# A minibinder against an Alba-like protein

The target is the DNA/RNA-binding protein Alba-like domain-containing protein of Picocystis salinarum, possibly a single domain of it. All structures and binding effects here come from computation, not experiment.

Target sequence: MALANDEAAKAGSNRIQVSNTKKPLFFYVNLSKKFLQAHDEVELSALGMAISSVVTVAEILKNQGYAVEKKIETSTVEVDGEMKNKPKQKAKLVIILGKSDKFDELMAAKDEETTK

Starting design, 73 residues: SSEEEQDMLRELLRIVVRFLQAAQNGDLKGMKKLIRKVTRIYRRAIKRGFSKDFLILVEEFLEEMEETLKAMQ

A model of the two together, with the target as the first chain:
């Protein structure tokens, strides 16, 4: 299933790249559930200020019981800086989540409530 | 990154989540306490020689946390 949303999704991808968009956190939470259902794993990544959003999305999914943490990695990427000849470094966070044991049960209950 | 660094990363992430909850609740004292915890993590990471990637991450979290607190005061 391909999700037609902003720059975070591509056809056949399990990767969600959270950028400096104005989308609410529940958007990314729901997208992550769809990717877990389709791919068994979801990769959440972000740079700089968006990192706290990725952390929060991952914690929501774990606390609601949908996901378990598979991997967390930090890295640094170079971006264009204001100082010429001195690229600016930004923190990057990647979190890989997998389905929990309760995932299918929770998704089935949610589907029953989609009509209200 | 090392196993010790990974454990500290998970602790850092839990603190960030608690900070966001404190901010939602208007709990300024809780927010200040959590910033101090992240500051201690930063100092320990320097002493233990944690990766540059980890240090930059903590610095960016501290900056964001301080700006959030400032905006609420």
């Amino acid at each position: 299933m391909a999700l037609a949303n902003d720059e975070a999704a591509k056809a056949g991808s399990n990767r969600i790249q959270v950028s400096n968009t104005k989308k609410p956190l529940f958007f990314y939470v729901n997208l992550s559930k769809k990717f877990l259902q389709a791919h068994d794993e979801v990769e959440l990544s972000a740079l700089g200020m968006a990192i706290s959003s990725v952390v929060t999305v991952a914690e929501i999914l774990k606390n609601q019981g949908y996901a378990v943490e598979k991997k967390i990695e930090t890295s640094t990427v170079e971006v264009d800086g204001e100082m010429k000849n001195k690229p600016k470094q930004k923190a990057k966070l990647v979190i890989i989540l997998g389905k929990s044991d309760k995932f299918d049960e929770l998704m089935a209950a949610k589907d029953e409530e989609t009509t209200k | 990154s090392s196993e010790e660094e990974q454990d500290m990363l998970r602790e850092l992430l839990r603190i960030v989540v608690r900070f966001l909850q404190a901010a939602q609740n208007g709990d300024l004292k809780g927010m200040k306490k959590l910033i101090r915890k992240v500051t201690r993590i930063y100092r320990r990471a320097i002493k233990r020689g944690f990766s540059k990637d980890f240090l930059i991450l903590v610095e960016e979290f501290l900056e964001e946390m301080e700006e959030t607190l400032k905006a609420m005061q």

The binder rests its first and third helices against a helix and neighbouring strands of the target. From helix 1, Leu9, Leu13 and Val17 cover a patch formed by target Val55, Ile72, Thr74 and Leu93. Binder Gln6 hydrogen-bonds to the backbone of target Ile72, and binder Arg10 forms a salt bridge with target Glu69.

From helix 3, Asp53 hydrogen-bonds to target Thr76, and Glu60 to the backbone of target Ala91. Binder Ile56, Leu57 and Phe61 touch target Thr76, Ala91 and Ile51, respectively. This design is the initial running best.

## 1. Leu9 to Met, Glu60 to Val

Changing Leu9 to Met and Glu60 to Val is predicted to be deleterious, so the starting design stays. The original residues meet target Ile72, Thr74 and Ala91, but the mutant cannot be placed reliably on the target, leaving no new contacts to explain the result.

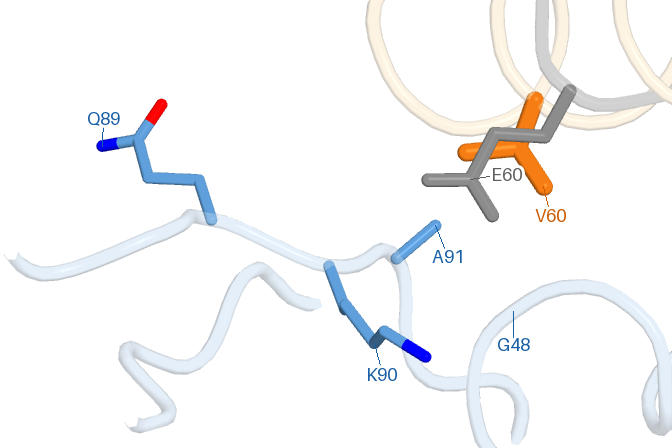
Glu60 to Val, with the old side chain in gray, the new one in orange, and target Gly48, Gln89, Lys90 and Ala91 in blue. In every panel, a dashed line is a polar contact in that particular model; some don't hold up in repeat predictions, and the text doesn't count them.

## 2. Asp7 to Asn, Ile56 to Phe

With Asp7 to Asn and Ile56 to Phe, the mutant is predicted to bind much more tightly and becomes the running best. Ile56 reaches only target Thr76, whereas the phenyl ring also spreads over target Gln89, Lys90 and Ala91. Position 7 makes no lasting contact in either form. The broader cover of the strands is the likelier cause, although the replacements are not tested separately.

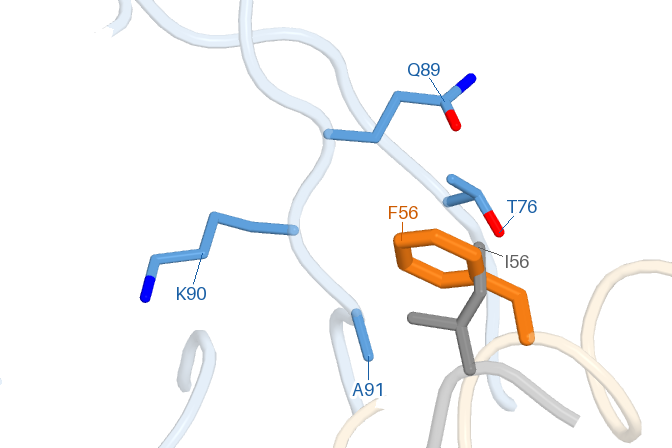
Ile56 to Phe, with target Thr76, Gln89, Lys90 and Ala91.

## 3. Leu57 to Phe

Leu57 to Phe is expected to hurt badly and is dropped. Leucine lies against target Thr74 and Ala91, and the ring adds target Ile51 and Leu93. Helix 1 gains some contacts, but its Gln6 and Arg10 lose packing against target Ile72, and its Val17 leaves target Ser52. The extra bulk may disturb the fit elsewhere.

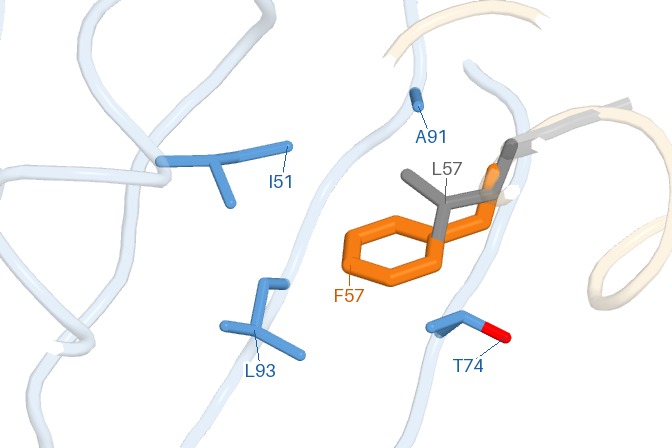
Leu57 to Phe, with target Ile51, Thr74, Ala91 and Leu93.

## 4. Phe56 to Leu, Glu60 to Tyr

The mutant carrying Phe56 to Leu and Glu60 to Tyr is predicted to bind far more weakly and is set aside. Leu56 keeps only target Thr76. Glu60 merely grazes target Gln89 to Ala91, while Tyr60 reaches target Gly48, Met49 and Ile51, hydrogen-bonding to the glycine backbone. The binder also shifts, so both lost strand coverage and altered seating could contribute.

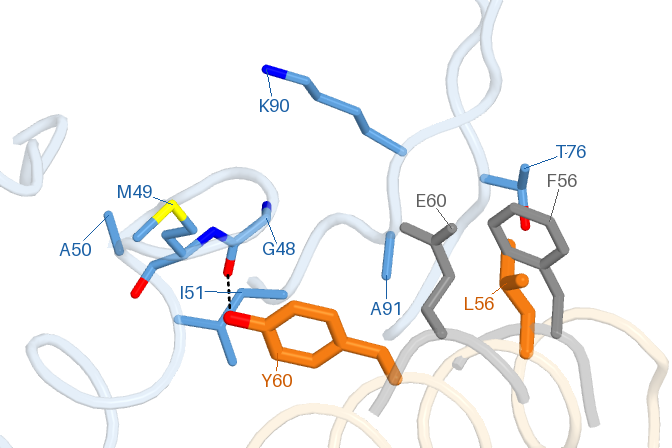
Phe56 to Leu and Glu60 to Tyr, with target Gly48, Met49, Ile51, Thr76, Lys90 and Ala91.

## 5. Leu20 to Phe

Leu20 to Phe is predicted to be beneficial and joins the running best. On helix 1, leucine leans against target Met49, whereas phenylalanine only brushes target Ser52. Binder Leu13 gains target Ile72, while binder Gln6 and Val17 lose some packing. These contacts do not clearly explain the gain.

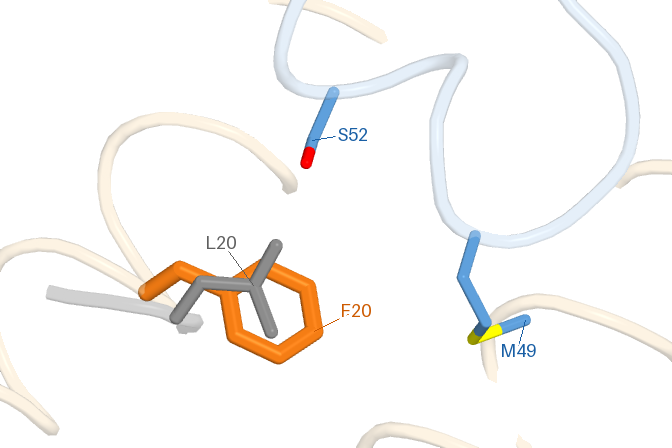
Leu20 to Phe, with target Met49 and Ser52.

## 6. Leu9 to Phe, Val17 to Trp

Together, Leu9 to Phe and Val17 to Trp are predicted to be strongly deleterious, and neither is kept. Position 9 extends its reach from target Ile72 to Glu73 and Thr74, and position 17 trades target Val55 for Thr56 and Glu59. Binder Asp53 loses its hydrogen bond to the backbone of target Thr76, suggesting that these large rings on helix 1 unsettle helix 3 too.

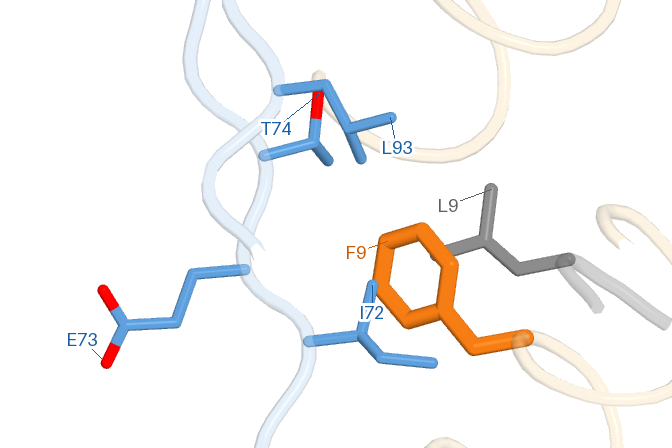
Leu9 to Phe, with target Ile72, Glu73, Thr74 and Leu93.

## 7. Phe54 to Asn, Glu64 to Gln

Phe54 to Asn combined with Glu64 to Gln is expected to hurt greatly, leaving the running best unchanged. On helix 3, Phe54 hardly meets target Thr74, while Asn54 hydrogen-bonds to it. Position 64 touches target Met49 either way. Losing the hydrophobic ring might weaken the binder's own packing, but the interface contacts offer no clear explanation.

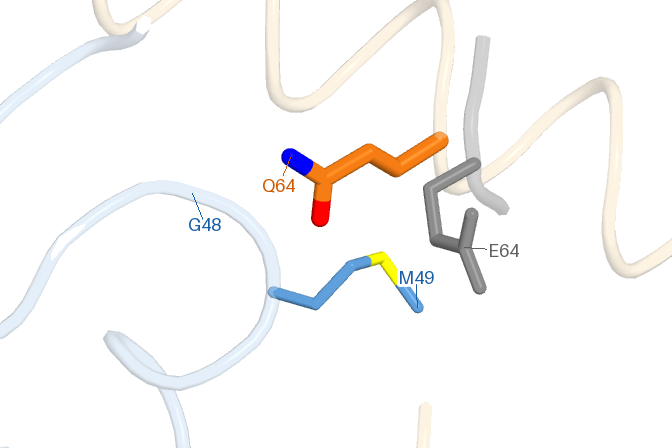
Glu64 to Gln, with target Gly48 and Met49.

## 8. Glu60 to Leu

The Glu60 to Leu mutant is predicted to bind more weakly and is discarded. Glutamate skims target Gln89 and Ala91, whereas leucine settles against target Gly48. A polar side chain may suit this spot better, since glutamate can hydrogen-bond to the target backbone, as it does in the starting design.

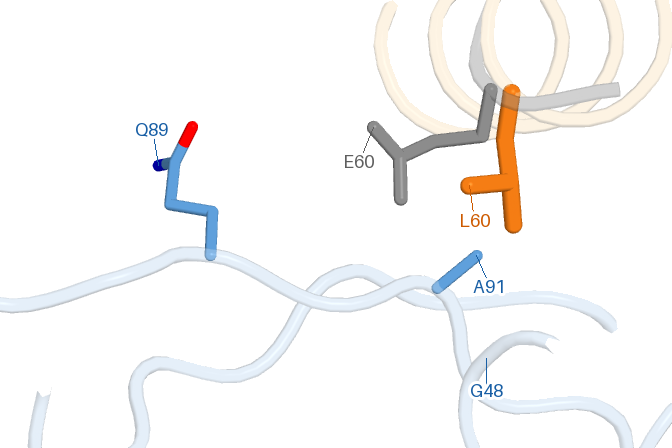
Glu60 to Leu, with target Gly48, Gln89 and Ala91.

## 9. Phe56 to Asp

Phe56 to Asp is predicted to be highly deleterious, so phenylalanine stays. Aspartate hydrogen-bonds to target Thr76 but gives up target Gln89, Lys90 and Ala91. This lone replacement suggests that a small charged group cannot stand in for the ring's broad nonpolar surface.

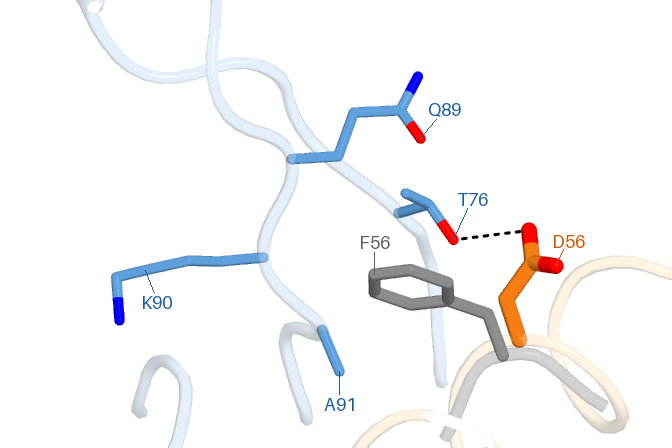
Phe56 to Asp, with target Thr76, Gln89, Lys90 and Ala91.

## 10. Leu57 to Phe, Glu64 to Asn

With Leu57 to Phe and Glu64 to Asn, the binder is predicted to bind much more weakly, and both are dropped. Position 57 keeps target Thr74 and adds Ile51 and Ala91, but binder Phe61 loses that same Ile51, perhaps through crowding. The shorter Asn64 no longer holds target Met49. Either replacement could contribute.

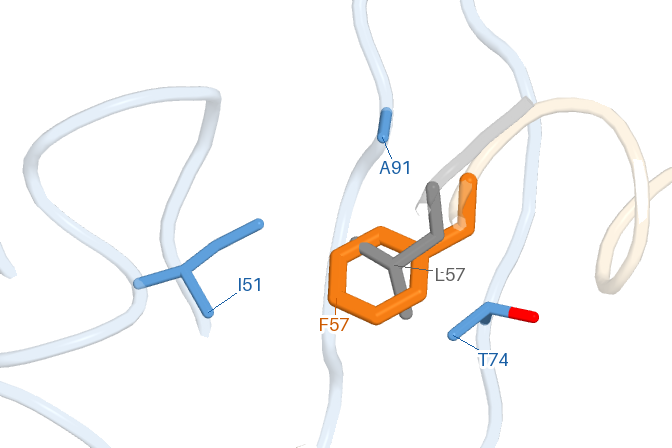
Leu57 to Phe, with target Ile51, Thr74 and Ala91.

## 11. Val17 to Ala, Glu64 to Gln

Val17 to Ala paired with Glu64 to Gln is expected to help, and both enter the running best. Position 17 moves from target Val55 to Glu59, while binder Val16 and Phe61 close onto Val55 and binder Leu13 reaches target Ile95. Gln64 keeps target Met49 and adds hydrogen bonds to target Ser52 and the Gly48 backbone. Those bonds are absent in mutant 7, so the smaller alanine may let the binder settle where the amide can form them. Neither replacement can take sole credit.

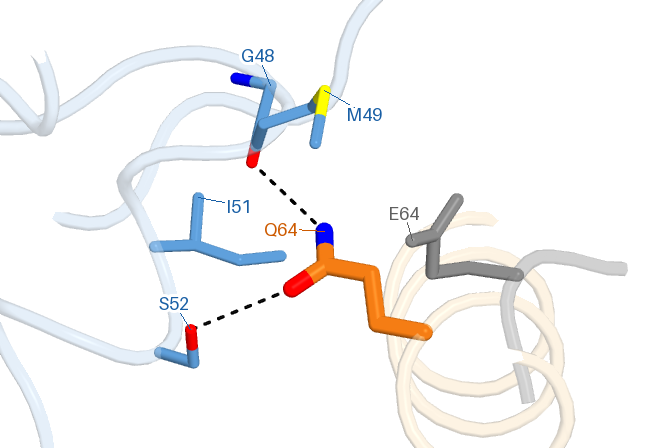
Glu64 to Gln, with target Gly48, Met49, Ile51 and Ser52.

## 12. Leu13 to Val, Val16 to Gly

The mutant with Leu13 to Val and Val16 to Gly is predicted to bind more weakly and is not kept. Val13 retains target Val55 and Ile72 but falls short of Leu93 and Ile95, and Gly16 scarcely reaches Val55. Binder Gln64 also loses its bond to target Ser52. The smaller residues probably underfill the hydrophobic patch, and glycine may loosen helix 1.

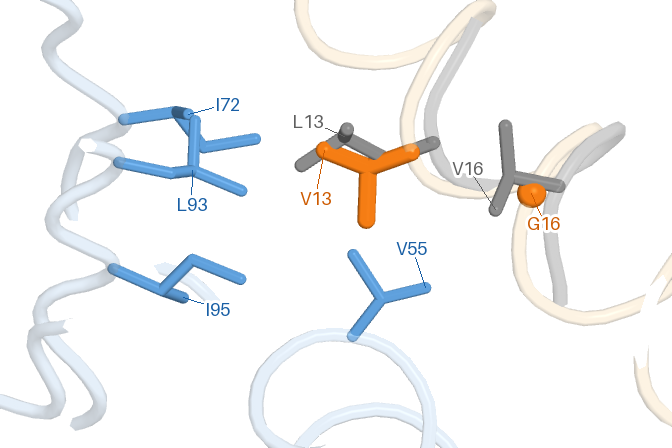
Leu13 to Val and Val16 to Gly, with target Val55, Ile72, Leu93 and Ile95.

## 13. Met72 to Ala

Met72 to Ala is predicted to be neutral, and the running best stands. Near the end of binder helix 3, neither side chain makes persistent contact with the target, which fits the lack of effect.

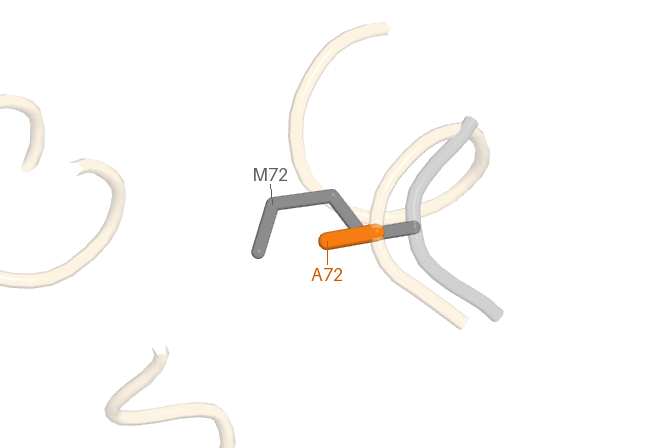
Met72 to Ala, with no target residue near enough to draw.

## 14. Leu57 to Phe

On the current running best, Leu57 to Phe is expected to hurt severely, so leucine remains. The ring reaches beyond target Thr74 to Ile51, Ala91 and Leu93, while binder Leu13, Val16 and Ala17 lose target Ile95, Val55 and Glu59, respectively. Again, bulk here seems to gain local contact at the expense of the wider fit.

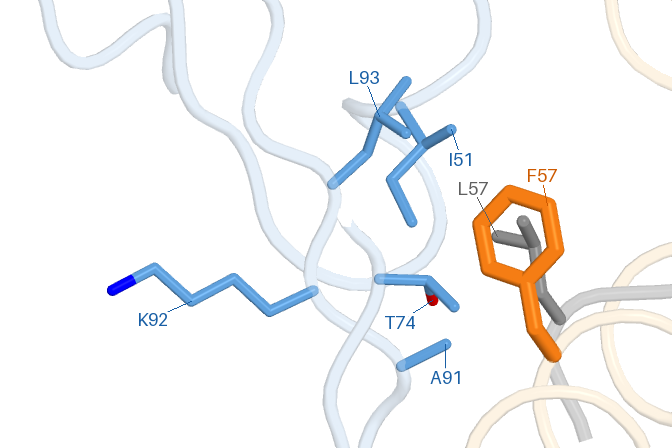
Leu57 to Phe, with target Ile51, Thr74, Ala91, Lys92 and Leu93.

## 15. Leu9 to His, Arg10 to Phe

Leu9 to His and Arg10 to Phe are together predicted to be deleterious and are left out. Both positions still touch target Ile72, and position 10 still meets target Glu69. The cost may be chemical: histidine is more polar than leucine, and phenylalanine offers the glutamate no positive charge.

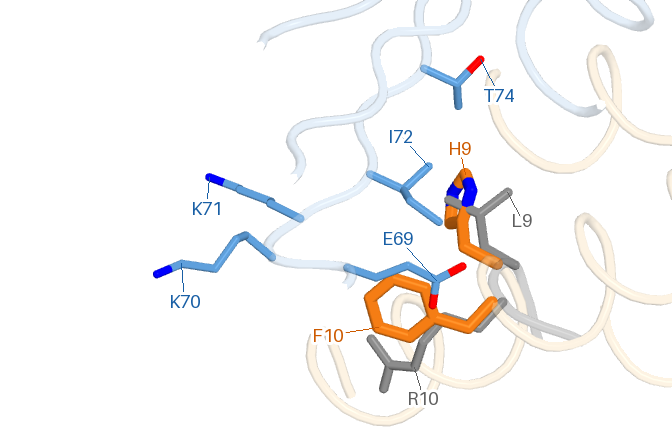
Leu9 to His and Arg10 to Phe, with target Glu69, Lys70, Lys71, Ile72 and Thr74.

## 16. Phe61 to Met

The Phe61 to Met mutant is predicted to bind about as tightly as the running best, which is retained. Methionine keeps target Ile51 but loses Val55. Binder Glu60 regains its bond to the backbone of target Ala91, while binder Leu13 loses target Ile95 and binder Gln64 its bond to target Ser52. These changes may roughly cancel.

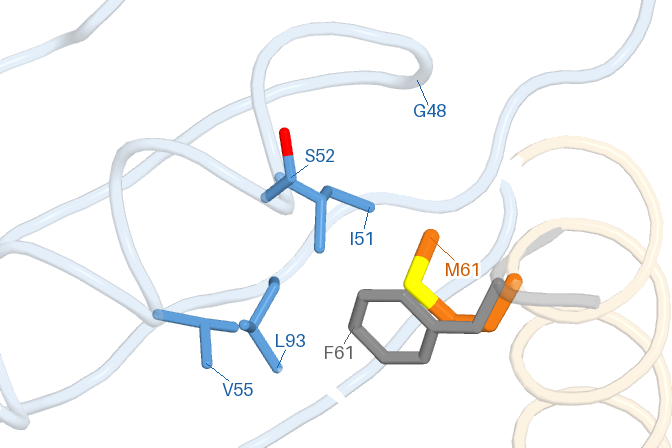
Phe61 to Met, with target Gly48, Ile51, Ser52, Val55 and Leu93.

## The overall best and what the target wants

Mutant 11 is the overall best, carrying Asp7 to Asn, Val17 to Ala, Leu20 to Phe, Ile56 to Phe and Glu64 to Gln. It is predicted to bind much more tightly than the starting design, with a confidently modelled interface.

Final design: SSEEEQNMLRELLRIVARFFQAAQNGDLKGMKKLIRKVTRIYRRAIKRGFSKDFLFLVEEFLEQMEETLKAMQ

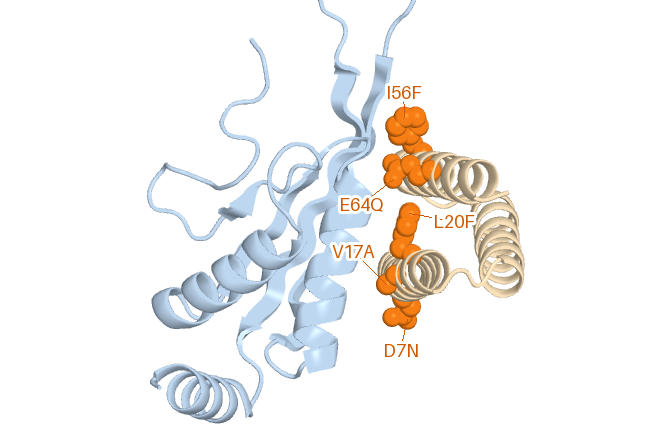
The final complex, with the target in pale blue, the binder in pale orange, and side chains that differ from the start as orange spheres.

On binder helix 3, the predictions favor an aromatic ring at 56, covering target Thr76 and Gln89 to Ala91, beside the more modest leucine at 57. Asp53 supplies hydrogen bonds to target Thr76, glutamate is preferred to leucine at 60, and either phenylalanine or methionine serves at 61 against target Ile51. Gln64, bonding to target Gly48 and Ser52, is favored in combination with a small Ala17.

On helix 1, they favor aliphatic residues at 9, 13 and 16 over the patch around target Val55 and Ile72, and arginine at 10 near target Glu69, though this evidence comes from paired replacements. Phenylalanine is preferred at 20 for unclear reasons.

The predictions argue against phenylalanine at 57 and aspartate at 56, and less conclusively against large rings at 9 and 17, smaller residues at 13 and 16, and asparagine at 54. Added contacts are expected to help mainly when both helices stay well seated.